# Fitting a minibinder to a greasy surface with charged edges

A surface that mixes oily and charged side chains asks two things of a binder: cover the hydrophobic groups closely, and leave each charge with either water or a partner. The site here, on the glycerol operon regulatory protein from Chloroflexota, is a largely helical, leucine-rich patch bordered by glutamates and arginines.

Target sequence: MLPSKTGFRLVKFTPQRMNDRYFVEALARGLQVLEAFSEAEPSLTLTEIISIVELNKSTVFRLVHTLESLGYLKRDPETKRYRPALKVLQLGFTALNSLEMAEIARPYLRTLSAQCGETTNMTIRDGAEIVYIVRNKTQQIFSVNLQLGSRLPVYCTSMGKAQLIDLSPQELSDLLGDGPYPKLGPNTITTLEALVDELARVREQGYAINDEELAAGLLSVAAPVRDHSGQIVAAINVSMPRARSSQQEVTRVLAPRVVRTAHEISLALGARA

Starting minibinder: MSEEELNSFLRKELFDIVYRTALIIFKAEGNDEAVRRARAIKEKYEGSTDFRGQKREFQEVVNS

A model of the two together, with the target as the first chain:
Amino acid sequence: MLPSKTGFRLVKFTPQRMNDRYFVEALARGLQVLEAFSEAEPSLTLTEIISIVELNKSTVFRLVHTLESLGYLKRDPETKRYRPALKVLQLGFTALNSLEMAEIARPYLRTLSAQCGETTNMTIRDGAEIVYIVRNKTQQIFSVNLQLGSRLPVYCTSMGKAQLIDLSPQELSDLLGDGPYPKLGPNTITTLEALVDELARVREQGYAINDEELAAGLLSVAAPVRDHSGQIVAAINVSMPRARSSQQEVTRVLAPRVVRTAHEISLALGARA
Amino acid sequence: MSEEELNSFLRKELFDIVYRTALIIFKAEGNDEAVRRARAIKEKYEGSTDFRGQKREFQEVVNS
């Protein structure tokens, strides 16, 4: 079912999805407007958009106005023609970049998981949350029920903390507020001051530990991944039941492996040695 | 389908969408040079598995 290289044609929206109580009609119609544009007709007047999407004029006007207000469409004031804005393209590159990082990281994470016998993950940061982009699960009975695209808070996760280390205390306050943060496990860090102190330790040692901060019985160790500019673009971790490791094994064996793996992935992304 | 095969499939499909969207934007701007460069990149990487190279060259066109 590969798409044709000669062109893309808009498939007409079918009304069968209209009976789903979770289906948001206005969103679907807005995306339909964006899909009206083509190589043959790369800019369109309002009248032309109305003709293509088969919706009434007032509905299309509101949709186009909203998309323009949000920066997804641009209007030429001279010709009154609309066109897709660069923001639409930037969303696509964001998705491509995440898939690229996942592909590059996967063999390294597979090797790390084989070495330690535990689940490995990779996430990117989106504001105050992390988003899972690689998950290399083991066949353990105990497992956190996470999927690709799952989101967790940055302040209580090892990969979240690893991705916050370059932020100033003011930037952390702007992002998370001054606290208190919700307590999710026995050891959750709940204040800005404590988080700043923790991130200083993470910065110095090169890795972050989540020891029952997200949930009781959960331990994880993370390290940041940097790109060619030196910016943190992701983090990786190893996740396991707390009971499986001693503090000495985590510090002396596991953390160095995680840090080394993160460095190898960073080099593959173009980071400087 | 393995995760690697799925990732490869999604990268191909998503790149095609990004490529077609960029052509729409470039044509709307009257940027004939960007259109020609984008098409040359698409042709150069036809059937290739070098998704990093294709994305990098395409990004350079978008940023110029």

The binder has 64 residues and meets the target mainly through helices 1 and 3. Every structure and binding outcome below is computed, and none is measured. A script chooses the replacements, and each variant is compared with its parent, the best design so far.

## 1. What does N7→K do?

Prediction: a large loss. In the parent, this helix 1 asparagine hydrogen-bonds to the backbone of target L99 and lies against target E103. The variant cannot be placed reliably. Lysine may be too long to preserve that backbone bond, despite the attractive charge nearby.

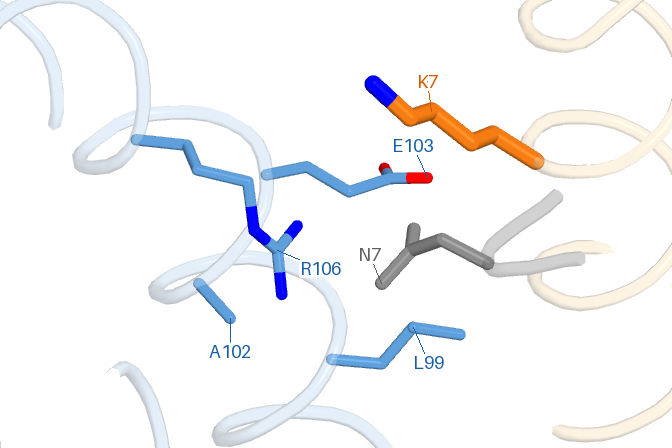
N7→K near target L99 and E103, with the old side chain gray, the new one orange and target residues blue. Throughout, dashed lines are the polar contacts of just the one model drawn; the description keeps to bonds found in a majority of the models.

## 2. How does E13→F fare?

Prediction: binding suffers a loss. Neither side chain at this helix 1 position holds a steady target contact, although binder L14 newly reaches target L99. The contacts do not explain the result.

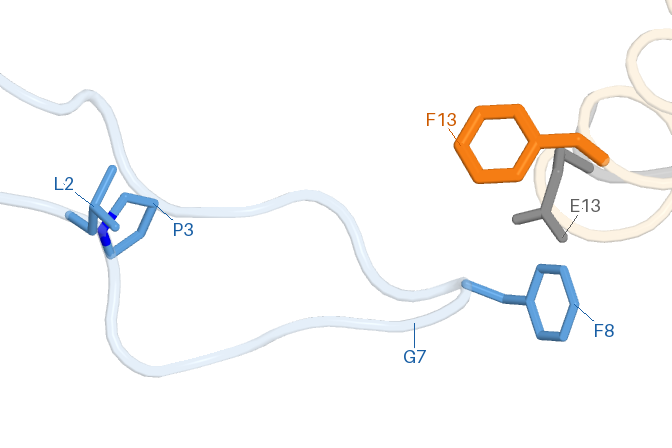
E13→F with target L2, P3, G7 and F8.

## 3. What follows from R20→M and R52→H?

Prediction: a loss for the pair. The parent's R20, in helix 1, meets target G7 and F8. Its R52, in helix 3, touches target I104, forms a salt bridge with E100 and hydrogen-bonds to the A268 backbone. The variant's placement is uncertain. Histidine probably lacks arginine's reach and charge, but either replacement could be responsible.

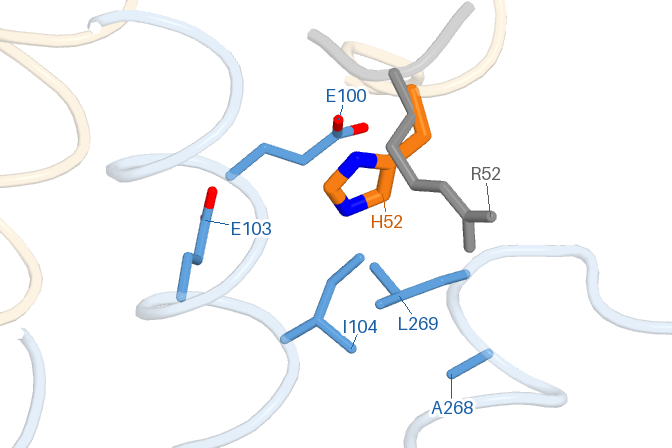
R52→H with target E100, I104 and A268.

## 4. What happens with I24→H and A28→V?

Prediction: the loss is large. Late in helix 1, binder I24 nestles among target F37, S38, P42 and P84, while binder A28 adjoins target P42 and R83. No dependable complex emerges for the variant. Histidine may be too polar here, or valine too bulky.

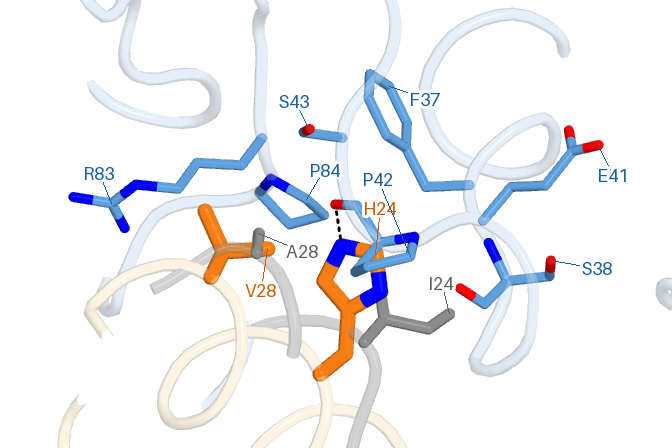
I24→H and A28→V with target F37, P42, R83 and P84.

## 5. How do V18→A and F58→Y compare with the parent?

Prediction: together they bring a large loss. Binder V18, in helix 1, covers target L89, G92, F93 and L96, and binder F58 reaches the same F93 from helix 3. The variant has no trustworthy bound arrangement. Trimming one side chain or adding a hydroxyl to the other could disturb this hydrophobic center.

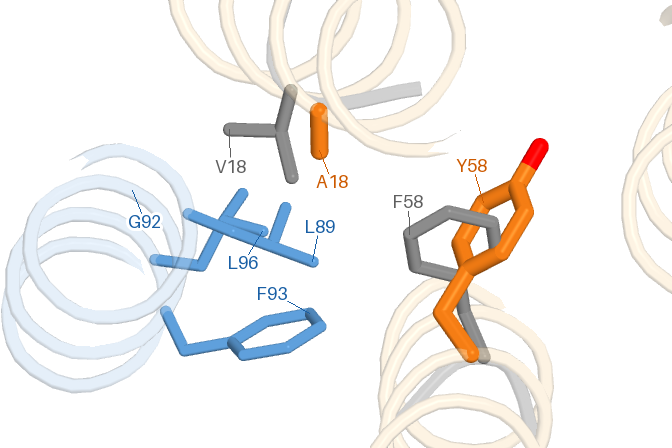
V18→A and F58→Y with target L89, G92, F93 and L96.

## 6. What does E4→Y change?

Prediction: a loss. Near the start of helix 1, glutamate's salt bridge to target R110 gives way to a tyrosine that only grazes target E103. Binder I24 picks up target E39, which apparently does not make up for the missing charge pair.

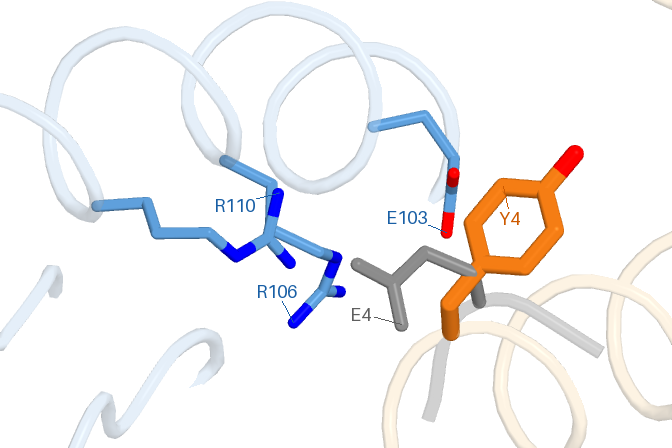
E4→Y with target E103, R106 and R110.

## 7. How does L23→K turn out?

Prediction: this variant shows a loss. Leucine in helix 1 rests against target E39, and lysine adds a salt bridge to it. However, binder R39 in helix 2 loses its own bridge to that glutamate. Binder I25 also leaves target L89, and binder R52 loses its bond to target A268. The new bridge seems to displace an existing one.

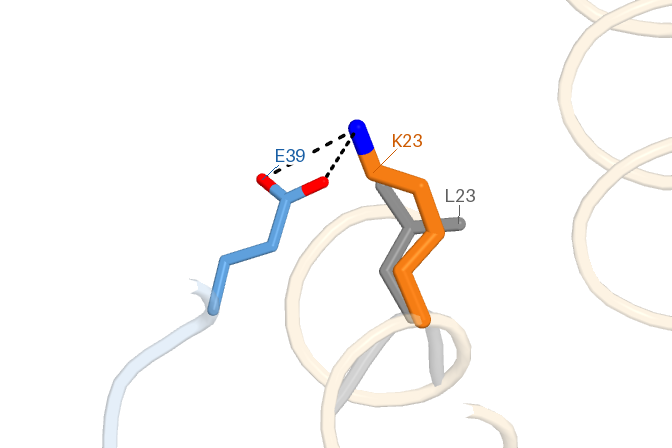
L23→K beside target E39.

## 8. What comes of E4→D and R11→Q?

Prediction: a gain, making this variant the parent. Both replacements sit in helix 1. Aspartate pairs with target R106 and R110, where glutamate pairs only with R110. Glutamine keeps arginine's contact with target L99 and trades contact with E100 for a hydrogen bond to E103. Binder L10 and I24 also reach target L99 and E39, respectively. The shorter polar groups may fit this edge better, though neither can be credited alone.

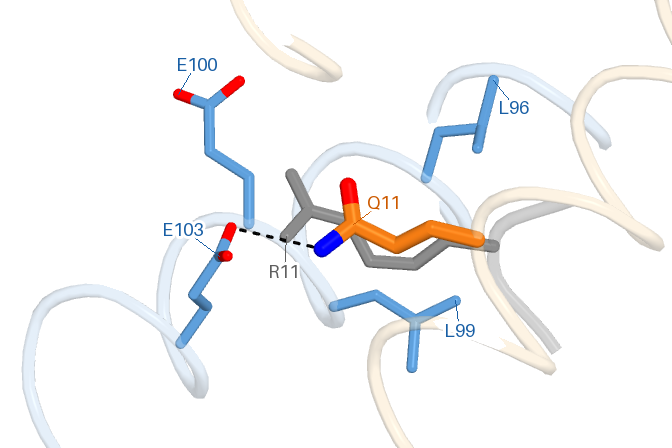
R11→Q with target L99, E100 and E103.

## 9. What does V18→A do alone?

Prediction: a large loss. Valine spans target L89, G92, F93 and L96, whereas alanine merely brushes L89. Binder T21 picks up target V88, but binder K55 slips off target L96. Removing two methyl groups probably leaves a gap in the hydrophobic center. That could account for variant 5, although the effect of F58→Y remains unknown.

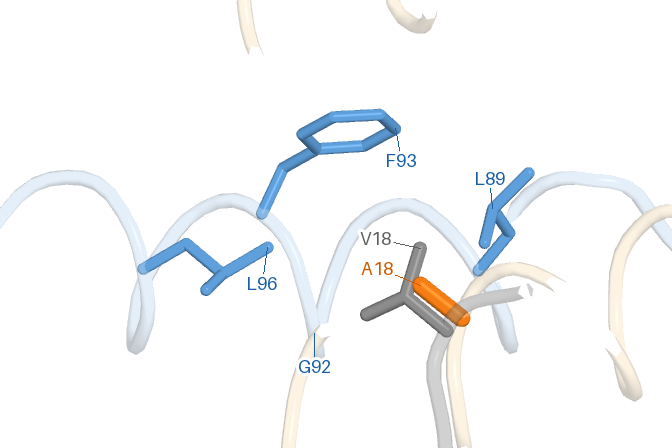
V18→A with target L89, G92, F93 and L96.

## 10. How do E29→R and R52→E fare?

Prediction: these charge reversals give a large loss. In the parent, E29 at the end of helix 1 pairs with target R83, and R52 pairs with target E100. The variant's position is unresolved. Each replacement would bring like charges together, so repulsion is a plausible cause.

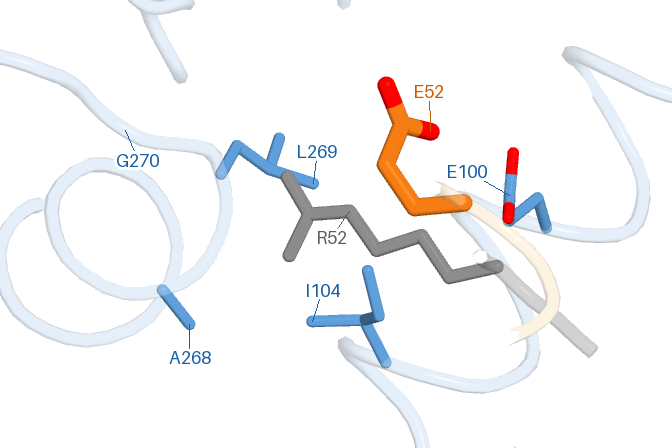
R52→E with target E100, I104 and A268.

## 11. What is the effect of T21→F?

Prediction: a gain, and the replacement is carried forward. In helix 1 of the parent, threonine contacts target L89. Phenylalanine instead reaches target L34, P84 and V88, while binder V18 gives up target L89. The ring appears to fill hydrophobic space that threonine leaves open.

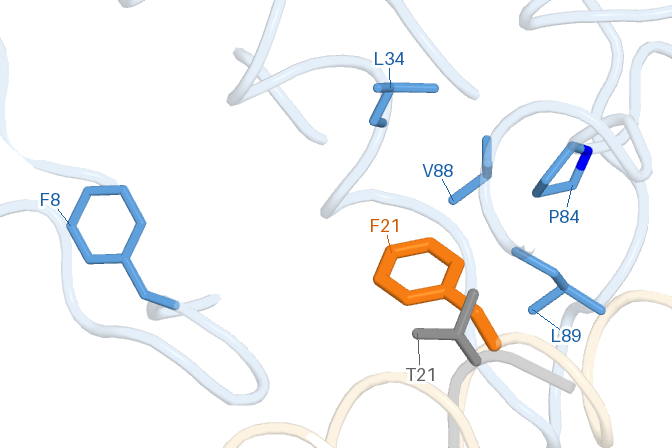
T21→F with target L34, P84, V88 and L89.

## 12. What happens with L14→H and E29→W?

Prediction: the result is a large loss. Histidine in helix 1 keeps leucine's contacts with target A95 and L96 and adds L99. Where glutamate only skims target R83, tryptophan lies against target K74 and R83 and hydrogen-bonds to the P84 backbone. These extra contacts do not explain the loss. Burying polar histidine may be costly, but tryptophan could also contribute.

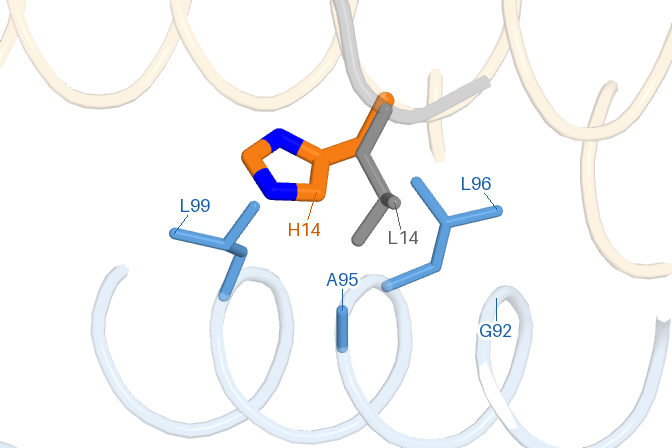
L14→H with target A95, L96 and L99.

## 13. What do L23→S and E29→D change?

Prediction: essentially no change, so the parent stays. Serine keeps leucine's contact with target E39 and adds a hydrogen bond, while aspartate turns a faint contact with target R83 into a salt bridge. Binder R20 and I25 gain hydrogen bonds too, but binder R39 loses target E39 and binder K55 loses target L96. The exchanges may simply cancel.

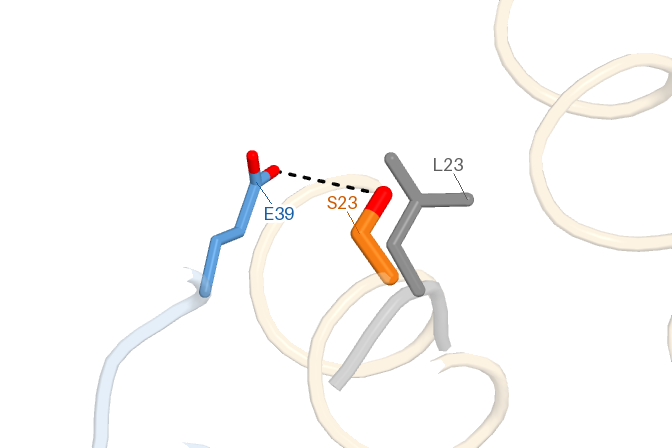
L23→S beside target E39.

## 14. How does Q11→F turn out?

Prediction: a loss follows. Phenylalanine retains target L99 and adds L96, but cannot make glutamine's hydrogen bond to target E103. Binder N7 also loses its bond to the target L99 backbone. Polar bonds seem worth more here than extra greasy contact.

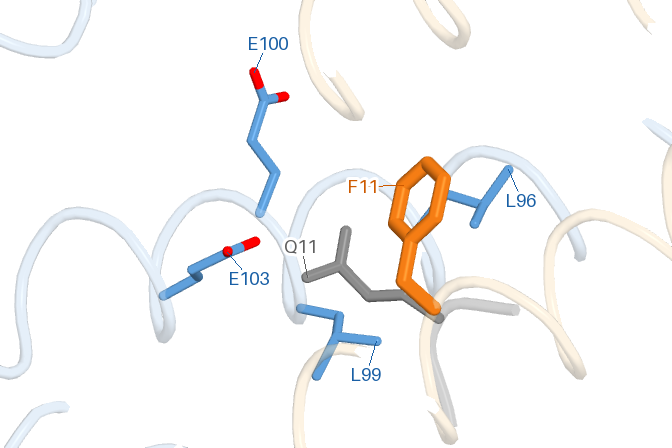
Q11→F with target L96, L99 and E103.

## 15. What does Q59→R do?

Prediction: a draw, and the parent is kept. Both side chains lean on target F93 from helix 3, and arginine adds a hydrogen bond to target N97. That bond may only replace one made with water.

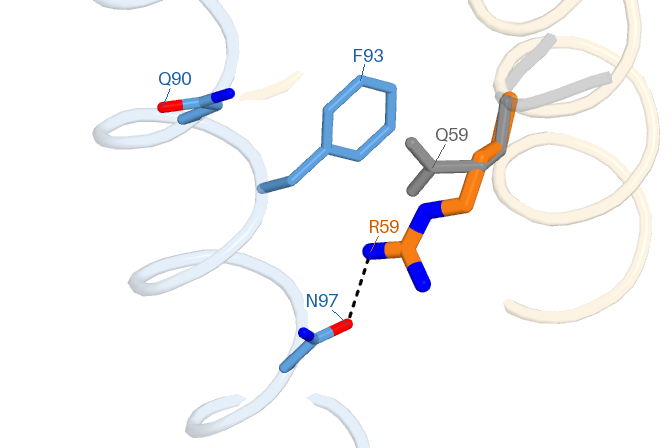
Q59→R with target Q90, F93 and N97.

## 16. What follows from D4→P and F51→I?

Prediction: the pair produces a loss. Proline gives up aspartate's salt bridge to target R106, and binder L10 loses target L99. Position 51, in helix 3, has no lasting target contact either way. The missing charge may matter, though either replacement could also alter the binder's fold.

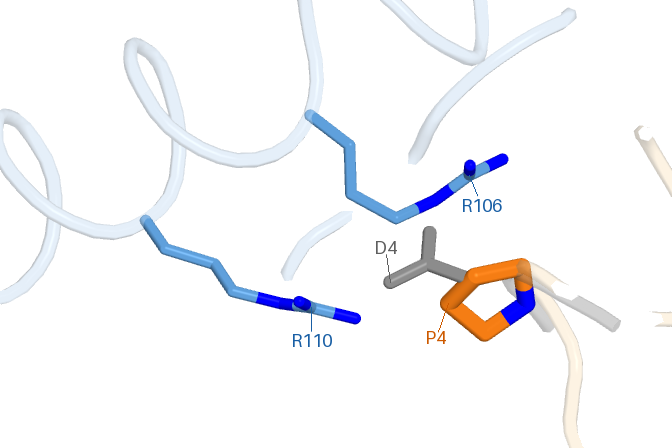
D4→P with target R106 and R110.

## 17. How do L14→I and F58→L fare?

Prediction: a gain, and both are kept. Position 14 still meets target A95 and L96, and position 58 still meets target F93. The unchanged partners leave the result unexplained, although one or both new shapes may fit more comfortably.

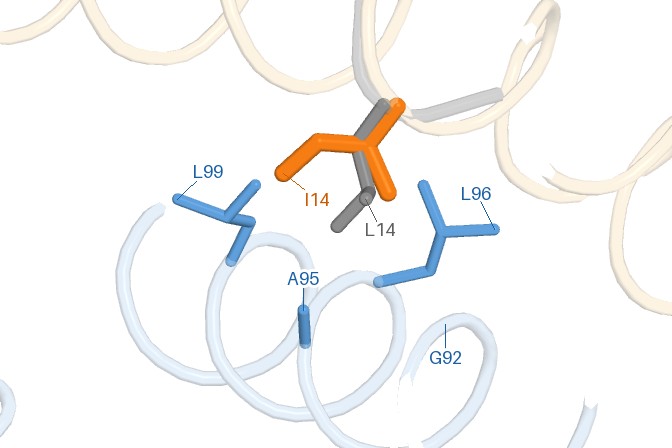
L14→I with target G92, A95, L96 and L99.

## What this target wants from a binder

Variant 17 is the best design, with a large predicted gain over the start. It carries E4→D, R11→Q, L14→I, T21→F and F58→L.

Final sequence: MSEDELNSFLQKEIFDIVYRFALIIFKAEGNDEAVRRARAIKEKYEGSTDFRGQKRELQEVVNS

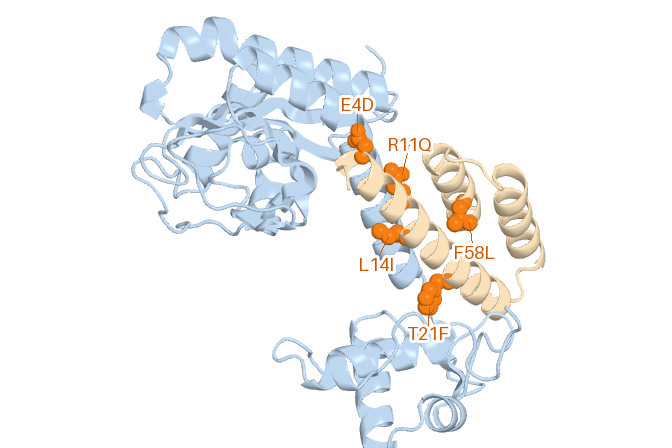
The final complex, with the target pale blue, the binder pale orange and side chains that differ from the start as orange spheres.

The predictions favor a well-filled hydrophobic center. On the binder, that means valine rather than alanine at 18, phenylalanine at 21 toward target L34, P84 and V88, and aliphatic side chains at 14 and 58. Binder I24, I25 and the small A28 continue this surface around target P42 and P84.

At the edges, they favor matched polar groups: aspartate at binder position 4 for target R106 and R110, asparagine at 7 for the target L99 backbone, glutamine at 11 for target E103, and arginine at 52 for target E100. The evidence for positions 14, 24, 28, 52 and 58 comes only from paired replacements, as does the gain from D4 and Q11.

The predictions argue against hollowing out the center or putting aromatic rings at binder positions 4 and 11. More tentatively, they disfavor histidine in the hydrophobic face and reversed charges at the edges. An extra hydrogen bond or salt bridge is not enough to ensure a predicted gain, especially when its target partner is already engaged.